# A nanobody against a bacterial CULT domain-containing protein

The target was a bacterial CULT domain-containing protein, and the binder a 121-residue nanobody, numbered sequentially along its chain.

Target sequence: MLFVQPGLLPEETQKTEDKQQEKPSPTRYVCANCHTPVSDASCLLVIQGDSPNHYFANPDGLLFEILTFSWCQNLRDGSPSVWKDTWFAGYAWTVQYCSGCQIHMGWRYDGSTEPTRFYGIVRERLIEIEEKPD

Starting design: QVQLQESGGGLVQPGGSLRLSCAASGRTISDDSVSWFRQAPGKEREFVAVALGGSGITFYADSVQGRFTVSRDDAKNTVYLQMNSLKPEDTAVYYCAIIVREDDGKAYWYWGQGTQVTVSA

The two are predicted to dock like this:
């Protein structure tokens, strides 16, 4: 993970050593429509701002609230990689759809400086599901 | 408190079929979203399928689409995962999980214990 560690991409991850402690809970953020898991709080990323939370307007003036993550799962590319009108300087964007239900989720960002990849997900397309503390 | 018990795992040849059961106790789950997850050795737990509460609409991971089907038997308070055309890549421990909204207004995951599925020649 970029901040604490879970770093990641599935291959380098991580991480699942522990069974119960910290309960591997990669499912804190799920698709709001179909509940397919997308990411976890440990993957929240601060990039080009003060927090993982960003507000941007598209060329049509629609406002998007975006959460940025170092890693996401169960997304599918919906466009080529494009530089035009990027919200994050130095990063090209690729549209991301939910792999379960096909709604638009946000964008994957790819660039040449660290981090070389991250995700910006529309906050309204996510809901949080907690792990029950025992 | 709700408890989930998976069963029906086992050893099967490639191309075979298996049906997993997720029996719930302590709560009627007909209105709960019920998901199946799996975890292969050395890998992270991955989403397999979900049946939404109420509507019953189902969604599947790309890797199982067209081969796996989730269904419910509300009279038995049980959810099933029918797995057809099994591949060695489907070898994993399979877990069912439900999302329950508690009195505090938050939604929580509740997990079963898991059942082993092994697909080998």
């Amino acid at each position: 993970m970029l901040f604490v560690q879970p770093g990641l991409l599935p291959e380098e991850t991580q991480k699942t050593e522990d069974k119960q402690q910290e309960k591997p809970s990669p499912t804190r953020y799920v698709c709001a429509n179909c509940h397919t898991p997308v990411s976890d709080a440990s993957c929240l990323l601060v990039i080009q701002g003060d927090s993982p939370n960003h507000y941007f307007a598209n060329p049509d003036g629609l406002l998007f609230e975006i959460l940025t993550f170092s890693w996401c799962q169960n997304l599918r590319d919906g466009s080529p990689s494009v530089w035009k009108d990027t919200w994050f300087a130095g990063y090209a964007w690729t549209v991301q759809y939910c792999s379960g239900c096909q709604i638009h989720m946000g964008w994957r960002y790819d660039g040449s400086t660290e981090p070389t990849r991250f995700y910006g997900i529309v906050r309204e397309r996510l809901i949080e599901i907690e792990e029950k503390p025992d | 408190q709700v408890q989930l018990q998976e069963s029906g795992g086992g050893l099967v040849q490639p191309g075979g079929s298996l049906r997993l059961s997720c029996a719930a106790s302590g709560r009627t789950i007909s209105d709960d979203s019920v998901s199946w997850f799996r975890q292969a050795p050395g890998k992270e737990r991955e989403f397999v399928a979900v049946a939404l509460g109420g509507s019953g609409i189902t969604f599947y991971a790309d890797s199982v689409q067209g081969r796996f089907t989730v269904s419910r038997d509300d009279a038995k308070n049980t959810v099933y995962l029918q797995m057809n055309s099994l591949k060695p890549e489907d070898t994993a421990v399979y877990y069912c999980a439900i999302i329950v909204r508690e009195d505090d207004g938050k939604a929580y995951w509740y997990w079963g214990q898991g059942t082993q599925v092994t697909v080998s020649a």

The starting design rested its framework, CDR1 and CDR2 against the target's C34–P37 and G100–C101 loops, while framework D62 formed a salt bridge with target R76. CDR3 ran along target I129–K132, pairing backbone to backbone with E130. All structures and binding changes here were computed, and none was confirmed by measurement.

## Around the target's C34 and H35

Step 1 was I99N, at a CDR3 isoleucine that packed against target H35 and I129. The variant was predicted to bind much worse and had no reliable pose. A polar amide probably could not replace the nonpolar packing.

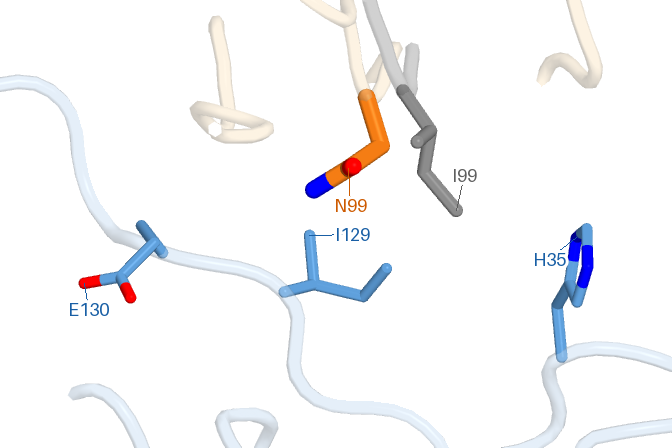
I99N laid onto the earlier pose near target H35, I129 and E130, with the old side chain gray, the new one orange and target residues blue. These views use one predicted model apiece and draw its polar contacts as dashes; the text counts only contacts that most of the models share.

Step 2 made V50F/L52Q in CDR2, where V50 lay against target C34 and L52 only grazed N33, C34 and H35. The pair was computed to be strongly unfavorable. No dependable pose emerged. Phenylalanine may have crowded C34, but the two changes could not be separated.

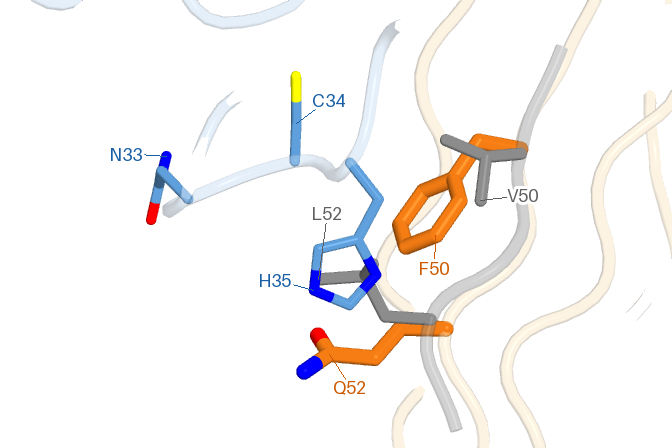
V50F/L52Q laid onto the earlier pose beside target N33, C34 and H35.

## The CDR3 edge

Step 3, W109L, replaced a tryptophan that hydrogen-bonded to target T27, packed against T27, I129 and E131, and paired with the E130 backbone. The result was a better predicted binder and became the current lead. Leucine kept only the I129 contact, and the pose shifted. Binder S35 gained a hydrogen bond to target H35, and both S35 and F37 packed against that histidine, while binder F37 left target P37 and F47 left T36 and P37. The smaller side chain perhaps let the nanobody settle around H35.

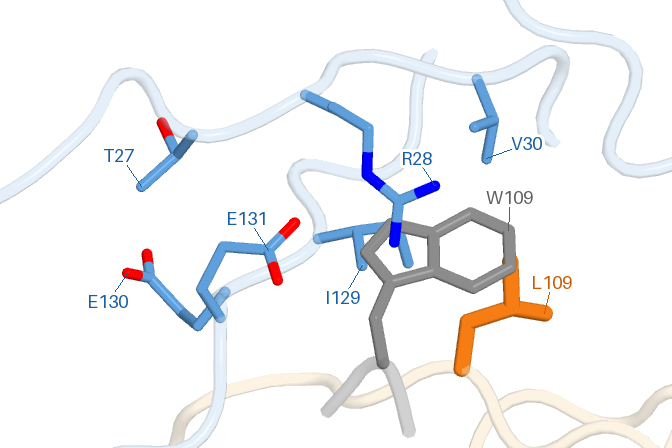
W109L with target T27, R28, V30 and I129–E131.

In step 4, A107G altered an alanine whose backbone hydrogen-bonded to that of target E130. This was predicted to bind far worse, and the complex could not be placed with confidence. Glycine's flexibility may have loosened the backbone pairing.

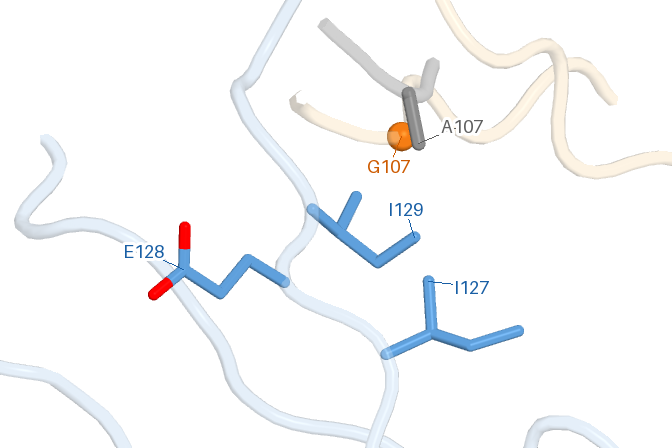
A107G beside target I127, E128 and I129.

## CDR2 and position 107

Step 5 introduced F59R in CDR2, where the ring now lay against target N33 and C101. It gave a much poorer predicted binder. Arginine retained only C101, although binder S35 gained a hydrogen bond to the target's C34 backbone and L52 packed against N33. A flexible, charged chain likely covered this uncharged patch less well than a flat ring.

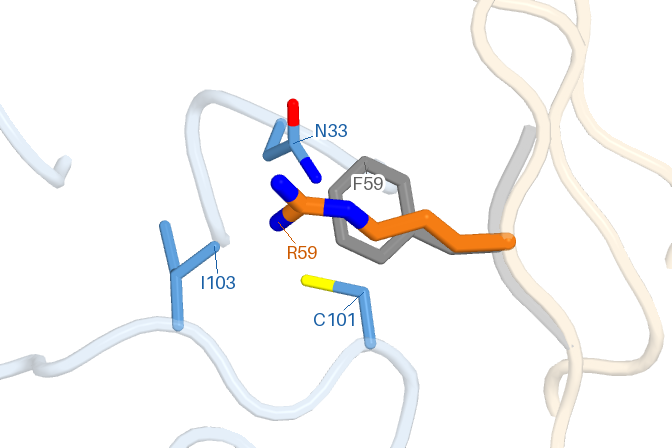
F59R near target N33, C101 and I103, with the old binder laid onto the new pose.

Step 6 tried A107M at the alanine paired with target E130. The change was computed to be highly unfavorable. Methionine preserved the backbone bond and reached target I127 and I129, but binder S35 stopped packing against target H35. The added contact may have disturbed the seating elsewhere.

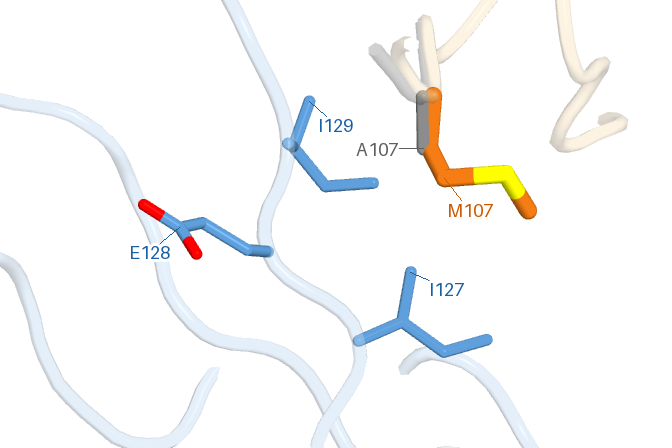
A107M beside target I127, E128 and I129.

Step 7 was L52K, at a CDR2 leucine that just brushed target N33. The variant was predicted to bind better and became the current lead, carrying L109 forward. Lysine packed against N33 and hydrogen-bonded to both its side chain and its backbone. Its long chain and terminal amine apparently suited this polar spot, offering bonds that leucine could not.

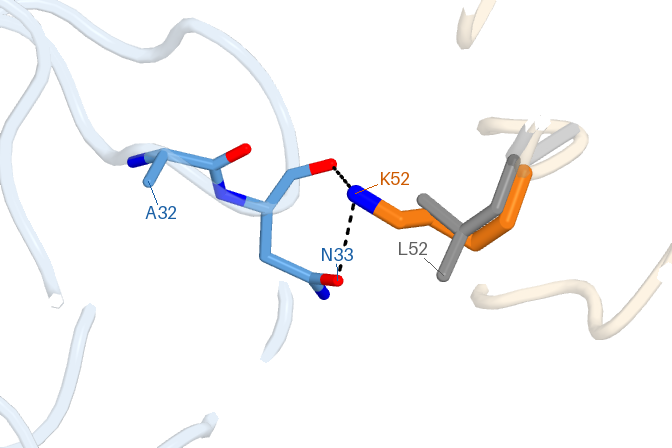
L52K with target A32 and N33.

Step 8 made A107R, again at the backbone link to target E130. Predicted binding was about the same, and the current lead stayed. Arginine kept the link and added no contact, so side-chain length alone seemed not to explain the methionine result.

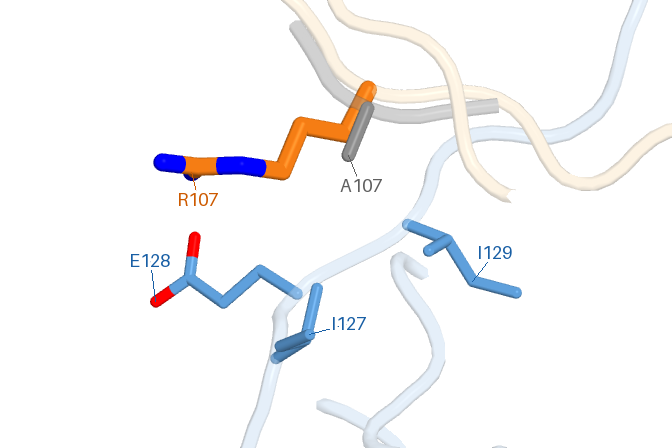
A107R beside target I127, E128 and I129.

Step 9 put A107V at the same E130-paired alanine. This was a far poorer predicted binder. The backbone bond survived and valine touched target I127. Elsewhere, binder S35 gained a hydrogen bond to the target's C34 backbone, while F59 lost target C101. As with methionine, new packing on I127 came with a loss elsewhere, suggesting that nonpolar bulk here nudged the binder out of position.

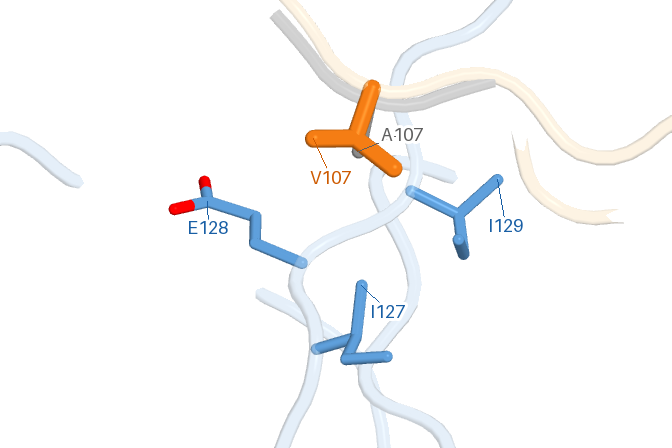
A107V beside target I127, E128 and I129.

## Positions 108 and 59 and their neighbors

Step 10, Y108N, replaced the CDR3 tyrosine lying across target E130, E131 and K132. It was computed to be strongly unfavorable, with no trustworthy pose. Asparagine was probably too short to cover the stretch that the ring had spanned.

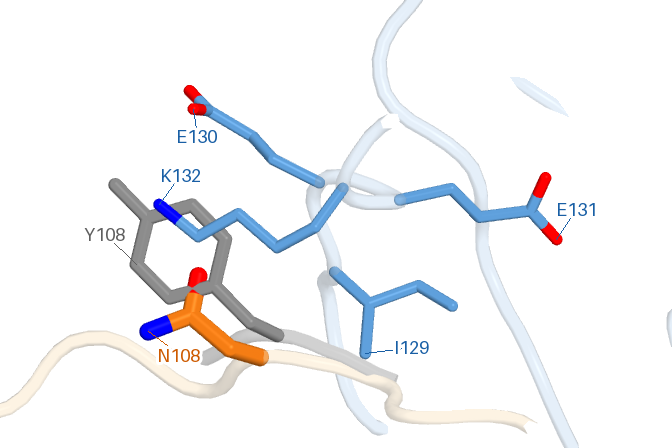
Y108N against target I129–K132.

Step 11 exchanged the same tyrosine, with its E130–K132 contacts, through Y108R. The variant was predicted to bind worse. Arginine packed only against target K132, which lost its salt bridge with binder E102 and its hydrogen bond with Y110. Despite the nearby glutamates, a positive charge beside K132 may have unsettled those pairings.

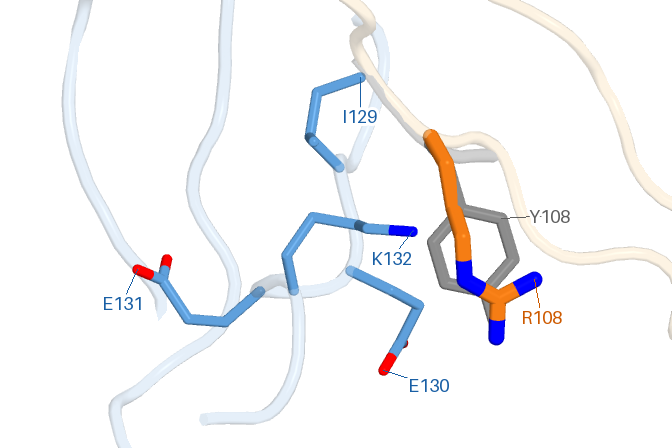
Y108R against target I129–K132.

Step 12 combined S35M/F59Y. Binder S35, in CDR1, had hydrogen-bonded to and packed against target H35, while F59 touched N33 and C101. Together they made a much poorer predicted binder, for which no firm pose was found. Methionine lacks serine's hydroxyl and tyrosine adds one to the ring, so either could have been responsible.

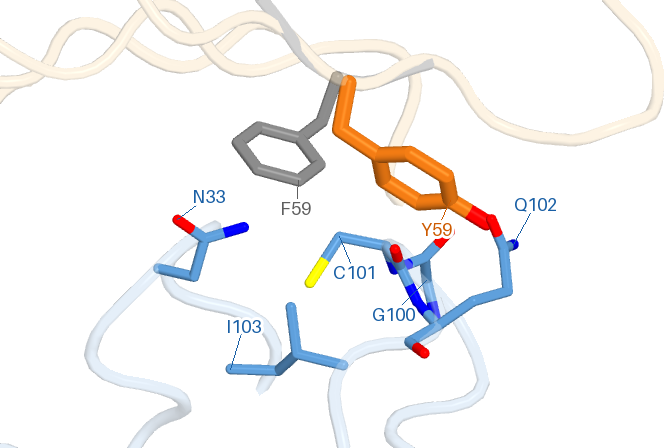
F59Y laid onto the earlier pose near target N33 and G100–I103.

Step 13 paired I99V/Y108N, where I99 packed against target H35, I127 and I129, and Y108 against E130–K132. The combination was computed to be unfavorable. Valine kept isoleucine's partners, but asparagine held only K132. Binder S35 also lost its packing on target H35, and E102 its salt bridge. The contacts did not explain why the setback was milder than with Y108N alone.

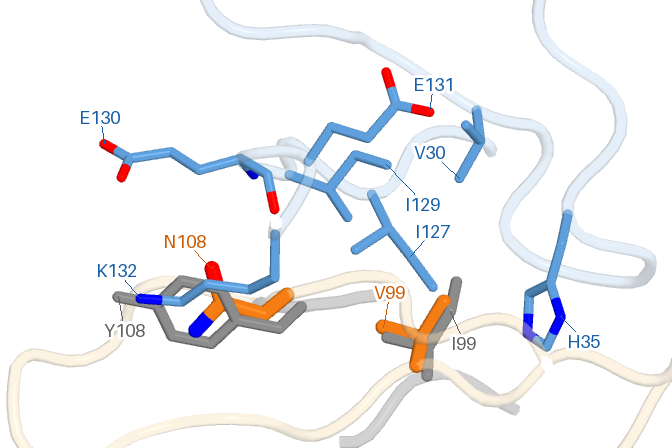
I99V/Y108N with target V30, H35, I127 and I129–K132.

Step 14, Y108G, removed the side chain that covered target E130–K132. The design was predicted to bind much worse and lacked a reliable pose. Together with the asparagine and arginine results, this suggested that the broad aromatic face mattered.

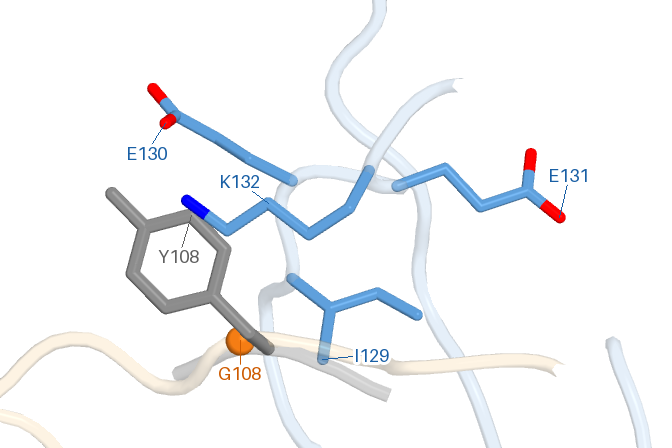
Y108G against target I129–K132.

## The CDR2 and CDR3 loops

Step 15 made G56D/D103S, in CDR2 and CDR3 respectively, at positions with no stable target contact. The variant was a better predicted binder and became the current lead. Neither new residue held a steady contact either, so the interface offered no explanation, and neither change could be credited alone.

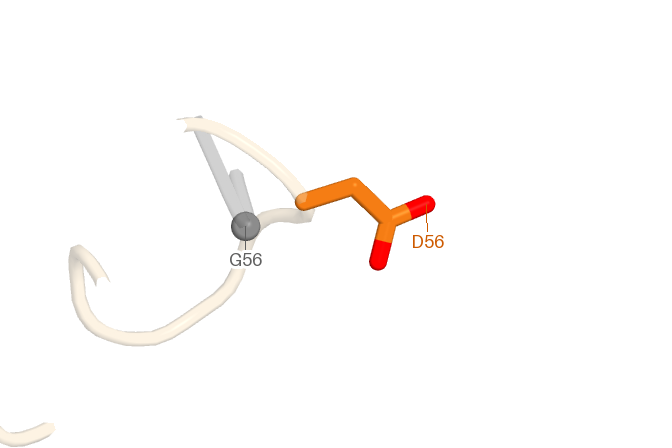
G56D, with no target residue close enough to be drawn.

## The resulting design

The best design overall carried L52K/G56D/D103S/W109L. It was predicted to bind far better than the start, with a confidently modelled interface.

Final design: QVQLQESGGGLVQPGGSLRLSCAASGRTISDDSVSWFRQAPGKEREFVAVAKGGSDITFYADSVQGRFTVSRDDAKNTVYLQMNSLKPEDTAVYYCAIIVRESDGKAYLYWGQGTQVTVSA

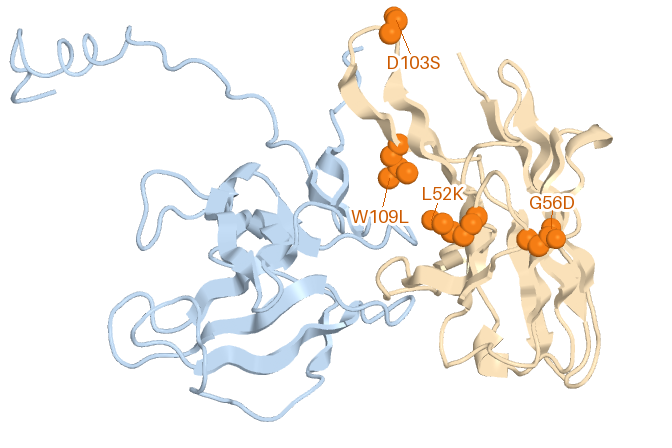
The whole final complex, with the target pale blue, the binder pale orange and side chains that differ from the start as orange spheres.

## What the target wants

Around the target's N33–H35 loop, the predictions favored close nonpolar packing with well-placed hydrogen bonds. Binder K52 bonded to target N33 and binder S35 to target H35, while V50, F37 and F47 packed along the loop. F47 and F59 also covered target C101, and D62 kept its salt bridge to R76. Position 99 appeared to need an aliphatic side chain against target H35, I127 and I129.

Along target I129–K132, the predictions favored a backbone bond from binder position 107, with alanine or arginine there. They also favored tyrosine at 108 and leucine over tryptophan at 109, with E102 and Y110 holding target K132.

They argued against asparagine at 99, arginine at 59, glycine, valine or methionine at 107, and every tested replacement of Y108. V50F/L52Q and S35M/F59Y were disfavored as pairs, while D56 and S103 were favored only together, having never been tested apart.